Side-chain swaps in an antibody against DIP1286

The target is UPF0237 protein DIP1286 from Corynebacterium diphtheriae: MFAIISVTGADHTGIIAAVATKCADLGVNINNVSQTIMDGYFTMILHVSFDDSATDIATIQESMADVEKDQNLVIRIQSQAIFDAMNII

The starting antibody Fv, numbered sequentially along each chain, is: VH: QVQLVQSGAEVKKPGSSVKVSCKASGGNFVLYPISWVRQAPGQGLEYLGWIFLFASSDKYNEKFKGRVTITADKSTSTAYMELSSLRSEDTAVYYCARVDQDYVTEESKSYWGQGTMVTVSS VL: DVVMTQSPLSLPVTLGQPASISCRSSQSLLHEDGVTLLYWFQQRPGQSPRRLIYKASNRDSGVPDRFSGSGSGTDFTLKISRVEAEDVGVYYCMQSLHGLATFGQGTKLEIK

This is the structural model for those sequences.
Amino acid sequence: MFAIISVTGADHTGIIAAVATKCADLGVNINNVSQTIMDGYFTMILHVSFDDSATDIATIQESMADVEKDQNLVIRIQSQAIFDAMNII
Amino acid sequence: QVQLVQSGAEVKKPGSSVKVSCKASGGNFVLYPISWVRQAPGQGLEYLGWIFLFASSDKYNEKFKGRVTITADKSTSTAYMELSSLRSEDTAVYYCARVDQDYVTEESKSYWGQGTMVTVSS
Amino acid sequence: DVVMTQSPLSLPVTLGQPASISCRSSQSLLHEDGVTLLYWFQQRPGQSPRRLIYKASNRDSGVPDRFSGSGSGTDFTLKISRVEAEDVGVYYCMQSLHGLATFGQGTKLEIK
């Protein structure tokens, strides 16, 4: 299954490492990354894949809540199918 | 400010092809799907397809399968729609459109090109 | 394919009065993730389309709050609480859940 993860918050050290480590722990492969910092504000968008027999969107979102708290971030995940359907037009 | 600027009007003969361009300015071109929609004179809207470079994904209206090709060039921030084997019923205004979602506020806004008239006549 | 049926197809309205446009889909537009993939567009005379509403009830950025979308499942409504002269045009609903996407046939709003 493919998904889009968005990561936003005040920029600080360790954001990418924390998110990437959690992805690895969950068996979530990172296929593409776009990251920018604007006026001290961090934004990162991830295109990811995972085995949907092993995990699901809800489990990944719940696990990312720990990263949200620890790193002061907002993390959202959507299936690619919904992301595409919402953003085509 | 996001702008989508399309190539100029075209007059084509049946059986030929047309390629319409859509140059985007502002925002991050790769992060948003680019869509193509057409409108025949006096008719409603008809969706052709979209391309999303960041996710390496695209989708086409099955009605046009085999005749429509949608591509994009990130280096020029330009999307393209090519329609082959033109028929008179392909006479229409062709639009590109893009949706920008603010990942912080989750607000969404769509942007449309000015349209490109393609006339197919013998 | 999913069929999107709008009514009325022609809607003459007195300036300052409310207007209501219906859209019915042949299949539910509710995705299993709880998102409803129904959209409303406006096309003023001689202009490109403009999105008004996404996900059934969310206004696009910059769309006046006199426009509202409602409905669920297969039945949806666009309402204009107080029609203004610039609201003249054709309104389309669209679904993006089934297949690629399909539009309704359009509703022409005119000031009478």

All structures and binding effects here come from computation, not measurement.

Heavy-chain Phe52 rests against target Phe83. Is the Phe52Tyr mutant predicted to bind better than the starting design, our initial reference?

Prediction: No, slightly worse. Tyrosine keeps the Phe83 contact, but its hydroxyl finds no hydrogen-bond partner on the target and may be a small burden in a hydrophobic spot. The reference stays.

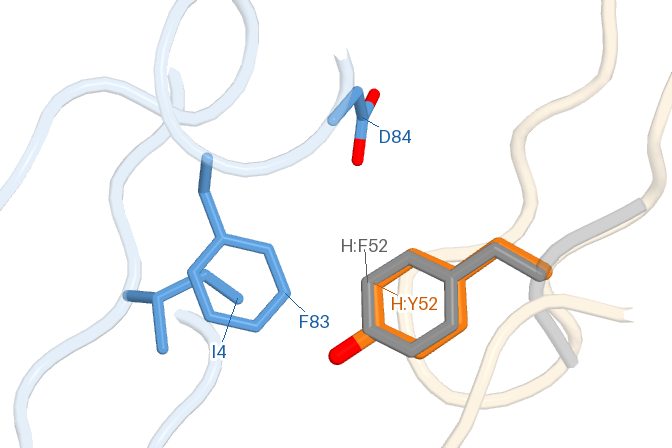
Heavy-chain Phe52Tyr near target Ile4, Phe83 and Asp84, with the old side chain gray, the new one orange and the target blue. Here and below, any dashes link polar atoms that lie close in one sampled model; a bond that most other predictions lack is treated as absent in the text.

Does binding survive heavy-chain Phe52Tyr and Tyr103Phe plus light-chain Val35Ile intact? Besides Phe52 on target Phe83, this involves Tyr103, which touches target Ser6, Ile45 and Phe83, and Val35, which touches target Met86.

Prediction: Yes, about intact. All three positions keep their partners, as conservative swaps often do. None is carried forward.

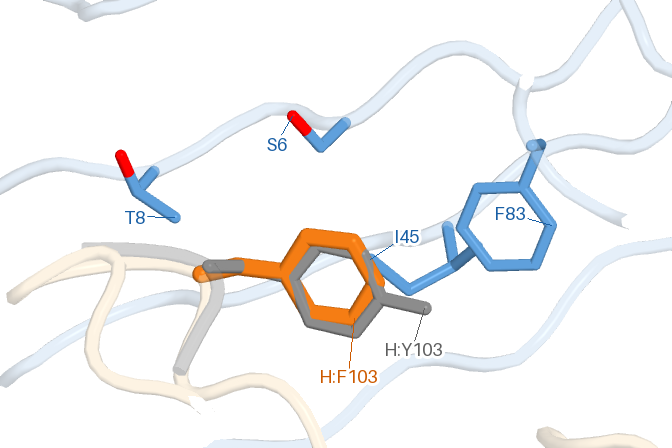
Heavy-chain Tyr103Phe near target Ser6, Thr8, Ile45 and Phe83.

Heavy-chain Glu107, in CDR-H3, has no lasting contact with the target. Is binding up, down or flat after Glu107Tyr?

Prediction: Down. Tyrosine does not engage the target either. Small contacts shift elsewhere, but they offer no clear explanation, and the swap is dropped.

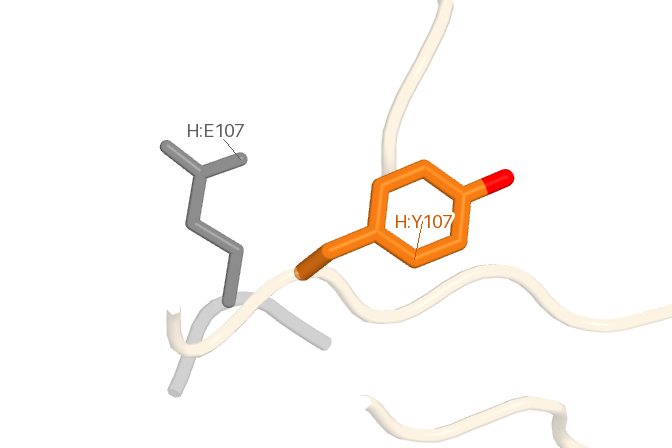
Heavy-chain Glu107Tyr, with no target residue close enough to draw.

Do heavy-chain Leu31His and Val104Leu plus light-chain Tyr39Trp improve complementarity? Leu31 touches target Ser34 and Ile45, Val104 touches target Tyr41, and Tyr39 hydrogen-bonds to the backbone of target Ala85.

Prediction: No, binding is essentially unchanged. The histidine hydrogen-bonds to target Ser34 and the new leucine adds target Thr8, while tryptophan trades the backbone bond for packing against target Ala85 and Met86. Gains and losses may cancel, and the reference stands.

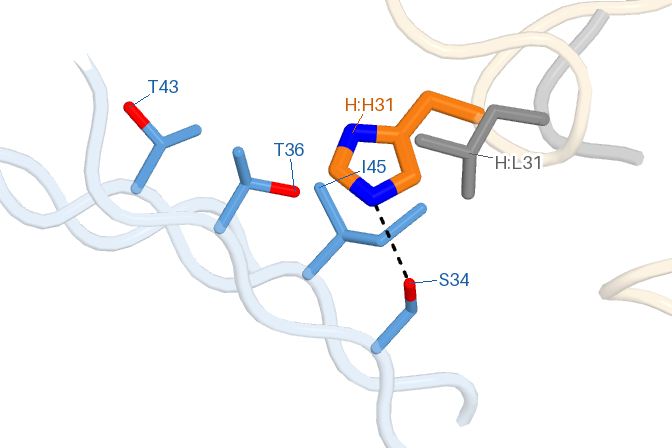
Heavy-chain Leu31His near target Ser34, Thr36, Thr43 and Ile45.

Is a mutant combining heavy-chain Tyr103Phe with light-chain Asp33Glu and Val35Ile predicted to be the better binder? Tyr103 lies against target Ser6, Ile45 and Phe83, Asp33 grazes target Ile82, and Val35 meets target Met86.

Prediction: Yes, slightly better. Phenylalanine covers target Ser6, Thr43 and Ile45, glutamate brushes target Gln78, Ser79 and Ile82, and isoleucine keeps target Met86. Light-chain Leu37 also settles against target Ala85 and Met86. Closer hydrophobic packing may help, though no single swap can take the credit. All three enter the reference.

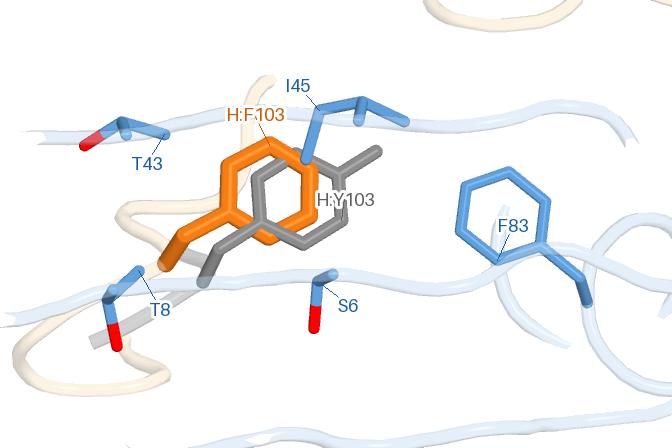
Heavy-chain Tyr103Phe near target Ser6, Thr43, Ile45 and Phe83.

Does binding survive heavy-chain Tyr32Ile and Phe52Lys intact? In the new reference, Tyr32 touches target Phe83 and Asn87, and Phe52 touches target Phe83 and Asp84.

Prediction: No, it weakens. Lysine forms a salt bridge with target Asp84, but both positions let go of target Phe83. The charge pair probably cannot repay the lost aromatic packing. Neither swap is kept.

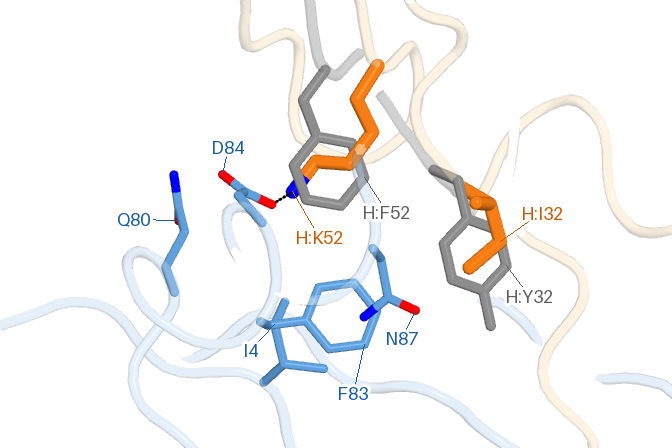
Heavy-chain Tyr32Ile and Phe52Lys near target Phe83, Asp84 and Asn87.

Heavy-chain Ala55, in CDR-H2, sits against target His47 and Gln80. Up, down or flat: where does binding go after Ala55Ser?

Prediction: Down. Serine keeps the His47 contact and even hydrogen-bonds to Gln80. Stripping water from its hydroxyl in a snug site may cost more than that bond returns, so alanine stays.

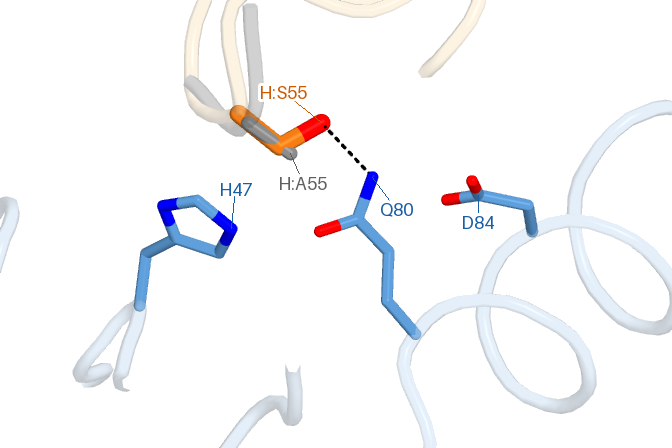
Heavy-chain Ala55Ser near target His47, Gln80 and Asp84.

Do heavy-chain Tyr32Ser plus light-chain Lys55Met and Ala101Leu improve the fit? Tyr32 contacts target Phe83 and Asn87, Lys55 leans on target Met86, and Ala101 only just reaches target Ile88.

Prediction: No, binding is about the same. Methionine touches target Ala85 and Met86, and leucine meets target Ile88 and Ile89, but serine loses hold of the target. The added light-chain packing may simply offset the missing ring. The reference is unchanged.

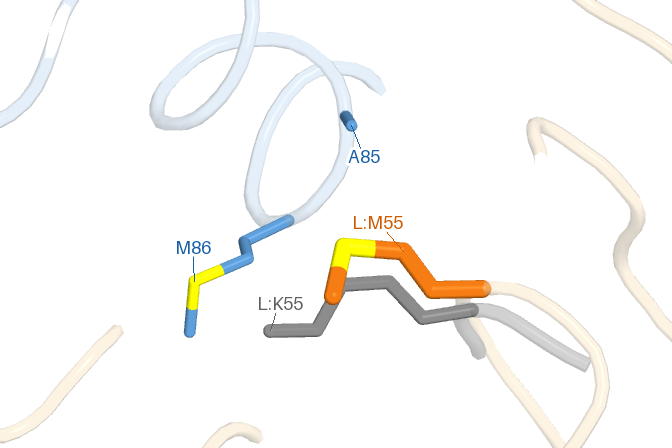
Light-chain Lys55Met near target Ala85 and Met86, with the old binder laid onto the new pose.

Heavy-chain Pro33, in CDR-H1, touches Asn87 and Ile88 near the target's C-terminus. Is the Pro33Ile mutant predicted to be the better binder?

Prediction: Yes, better. Isoleucine keeps both partners and adds target Asp84. Hydrogen bonds also appear from heavy-chain Gln101 to target Asn87 and from the heavy-chain Phe103 backbone to target Arg76. The branched side chain probably fills the space beside the end of the target's helix more fully, and removing proline may let the loop adjust. This mutant becomes the reference.

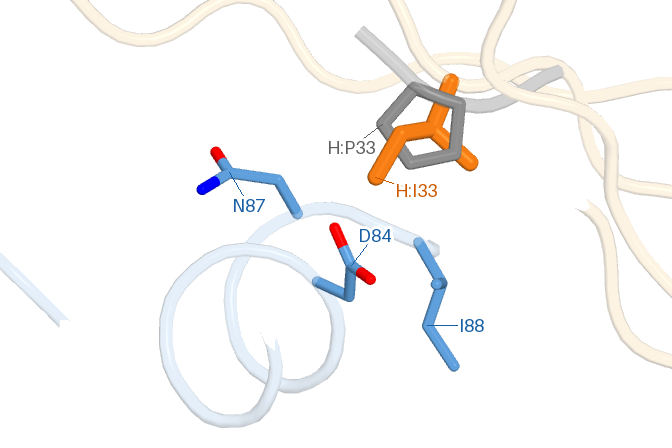
Heavy-chain Pro33Ile near target Asp84, Asn87 and Ile88.

Does binding survive heavy-chain Ala55Leu and light-chain Glu33Ser intact? Ala55 now touches target His47, while Glu33 skims target Gln78, Ser79 and Ile82.

Prediction: No, it weakens sharply. Leucine reaches target Ile4, His47 and Gln80, and serine only grazes target Ile82. Meanwhile heavy-chain Phe54 loses target Ile4, and heavy-chain Ile33 and Trp50 lose target Asp84. Leucine may be crowding its neighbours out of place, although the serine could share the blame. Both are dropped.

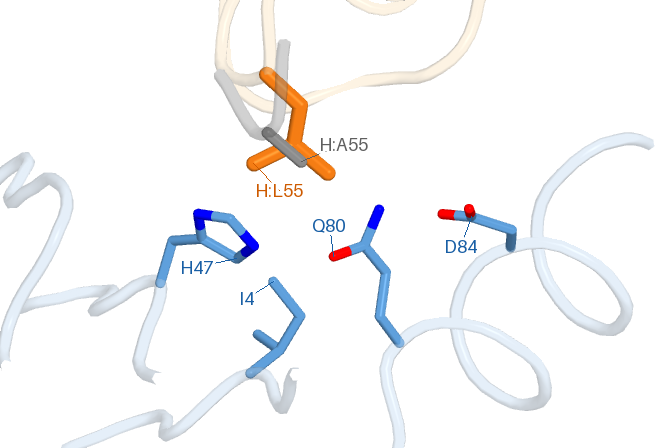
Heavy-chain Ala55Leu near target Ile4, His47, Gln80 and Asp84.

Light-chain Leu37, in CDR-L1, lies against target Ala85 and Met86. Is binding up, down or flat after Leu37Arg?

Prediction: Down. Arginine holds on to Met86 but loses Ala85. A charged group is probably a poor match for this nonpolar face of the target's helix, and leucine remains.

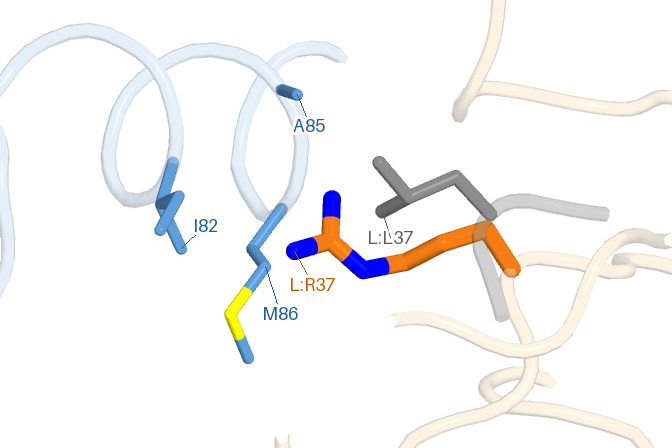
Light-chain Leu37Arg near target Ile82, Ala85 and Met86.

Does heavy-chain Phe52Lys on its own improve complementarity? The ring it replaces rests on target Phe83.

Prediction: No, binding worsens. Lysine again trades Phe83 for a salt bridge with target Asp84, and the antibody shifts on the target. With the swap isolated, the case is stronger that this site prefers a ring to a charge. Phenylalanine stays.

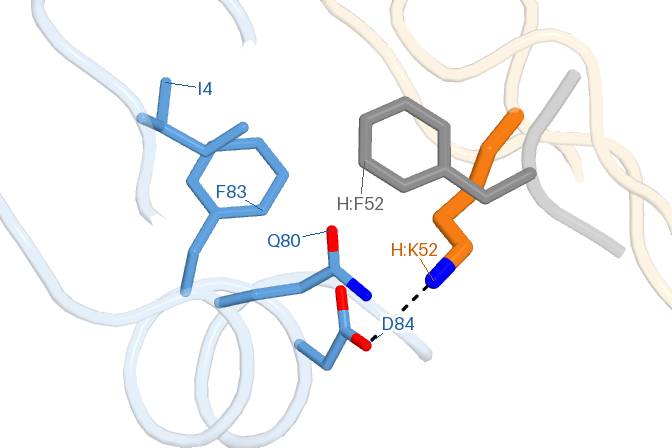
Heavy-chain Phe52Lys near target Ile4, Gln80, Phe83 and Asp84.

Heavy-chain Ser35 hydrogen-bonds to the backbone of target Ile88. Is the Ser35Phe mutant predicted to bind better?

Prediction: No, comparably. The ring gives up that bond and presses against target Ile88 and Ile89. Hydrophobic contact seems to replace the polar one at roughly equal value, and the reference keeps serine.

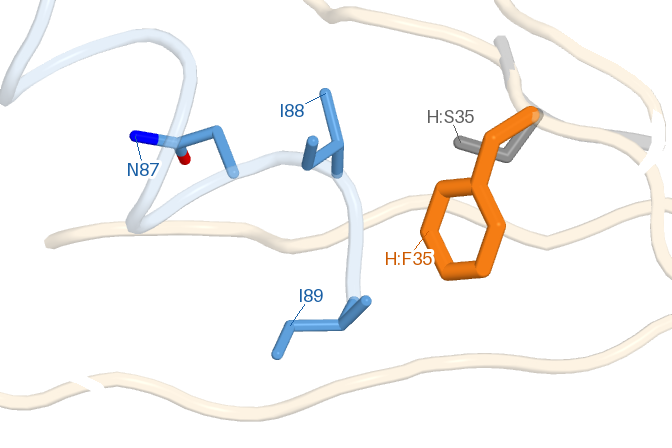
Heavy-chain Ser35Phe near target Asn87, Ile88 and Ile89.

Does binding survive heavy-chain Phe52Ser and Ala55Thr plus light-chain Tyr39Ile intact? The old residues meet target Phe83, His47 and the Ala85 backbone, respectively.

Prediction: No, it probably weakens. Threonine touches target His47 and Gln80, but neither serine nor isoleucine keeps a stable contact. Losing aromatic packing and a backbone hydrogen bond together is a plausible cause, though the effects cannot be separated. The reference holds.

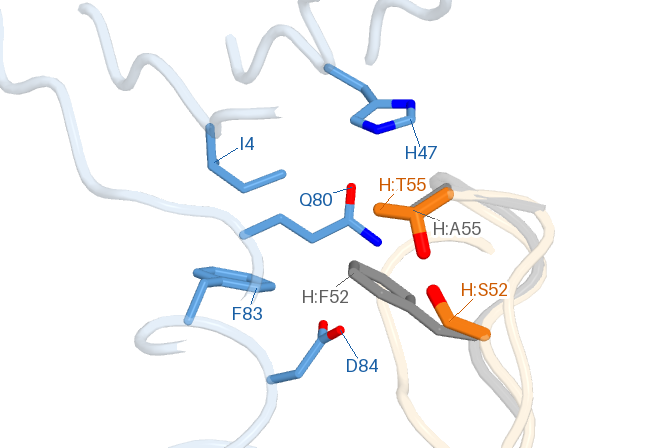
Heavy-chain Phe52Ser and Ala55Thr near target His47, Gln80 and Phe83.

Light-chain Ala101, in CDR-L3, makes glancing contact with target Ile88. Up, down or flat: how does binding respond to Ala101Phe?

Prediction: Down. The ring reaches Ile88, but heavy-chain Trp50 loses target Asp84 and heavy-chain Phe103 loses its backbone bond to target Arg76. Leucine is tolerated here in an earlier combination, so the rigid ring may be too bulky. Alanine stays.

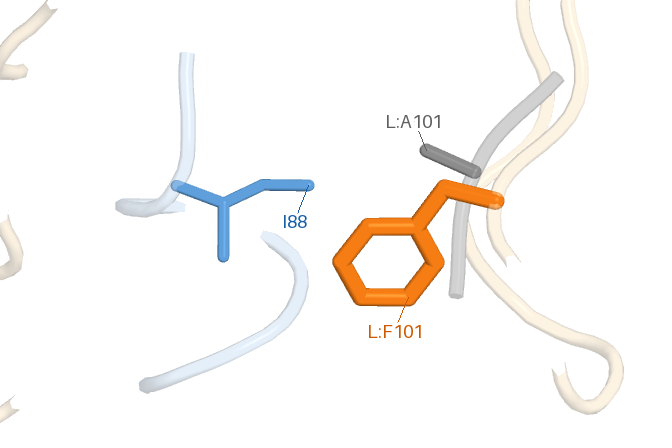
Light-chain Ala101Phe near target Ile88.

Heavy-chain Glu106 lies against target Arg76 and forms a salt bridge with it. Does Glu106Gly improve the fit?

Prediction: No, binding is about unchanged. Glycine leaves the target, and the salt bridge disappears at little apparent cost, perhaps because water satisfies those charges nearly as well. The reference stands.

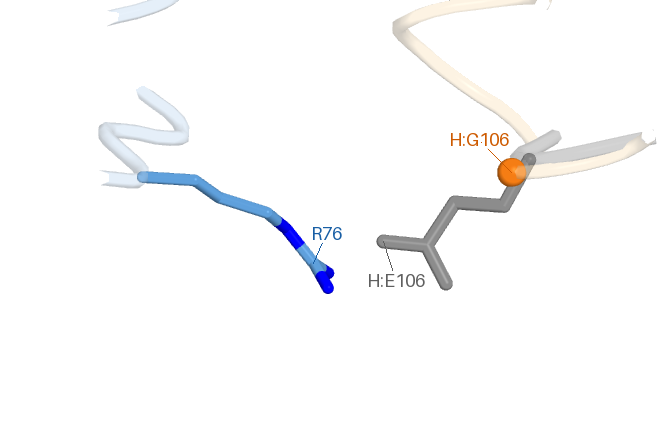
Heavy-chain Glu106Gly near target Arg76.

Is heavy-chain Glu106Gly together with light-chain His98Asn predicted to give the better binder? Glu106 pairs with target Arg76, while His98, in CDR-L3, has no consistent target contact.

Prediction: Yes, better. Neither new residue holds the target, but light-chain Glu33 and Ile35 close in on target Ile82, and heavy-chain Ser35 gains target Ile89. Since the glycine swap alone is neutral, His98Asn appears to make the difference, at least alongside it. The effect is presumably indirect, and the contacts do not reveal how it arises. Both swaps are kept.

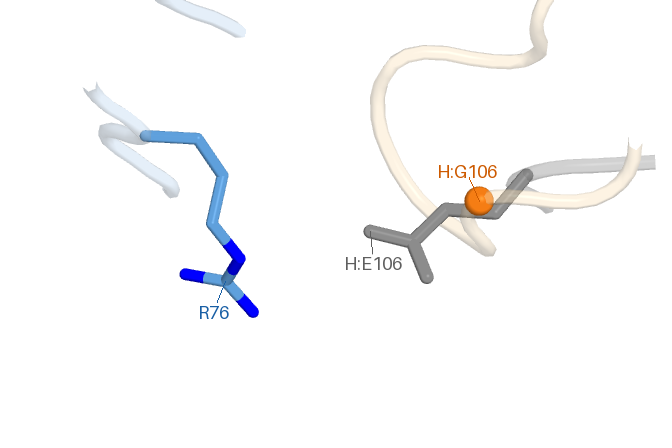
Heavy-chain Glu106Gly in the double mutant, near target Arg76.

This last mutant is the best design overall and is predicted to bind far better than the start, with a confidently modelled interface. It carries heavy-chain Pro33Ile, Tyr103Phe and Glu106Gly, and light-chain Asp33Glu, Val35Ile and His98Asn.

Its sequence is: VH: QVQLVQSGAEVKKPGSSVKVSCKASGGNFVLYIISWVRQAPGQGLEYLGWIFLFASSDKYNEKFKGRVTITADKSTSTAYMELSSLRSEDTAVYYCARVDQDFVTGESKSYWGQGTMVTVSS VL: DVVMTQSPLSLPVTLGQPASISCRSSQSLLHEEGITLLYWFQQRPGQSPRRLIYKASNRDSGVPDRFSGSGSGTDFTLKISRVEAEDVGVYYCMQSLNGLATFGQGTKLEIK

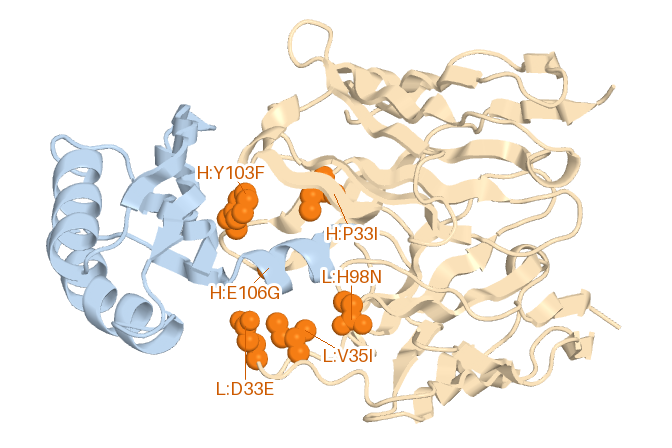
The final complex, with the target pale blue, the binder pale orange and side chains that differ from the start shown as orange spheres.

So what does this target want? The predictions favor a largely hydrophobic cradle for its C-terminal helix and tail. Heavy-chain Tyr47, Trp50, Val99 and Trp112 and light-chain Phe41 and Met94 surround target Ile88 and Ile89, and a branched isoleucine at heavy-chain position 33 gives the clearest gain from a single swap. Aliphatic side chains at light-chain positions 35 and 37 cover target Ile82, Ala85 and Met86. Hydrogen bonds from heavy-chain Ser35 and light-chain Tyr39, Arg51 and Ser96 pin the target's backbone.

Against the target's strands and its Phe83, the predictions favor nonpolar rings at heavy-chain positions 52, 54 and 103, although the case for Phe54 rests on its broad contacts alone. Next door, heavy-chain position 55 does best as a small alanine.

They disfavor charge at heavy-chain position 52 or light-chain position 37, larger or polar residues at heavy-chain position 55, phenylalanine at light-chain position 101 and tyrosine at heavy-chain position 107. A new salt bridge or hydrogen bond is no guarantee of better predicted binding here, and added packing seems to pay when it leaves the neighbouring contacts in place.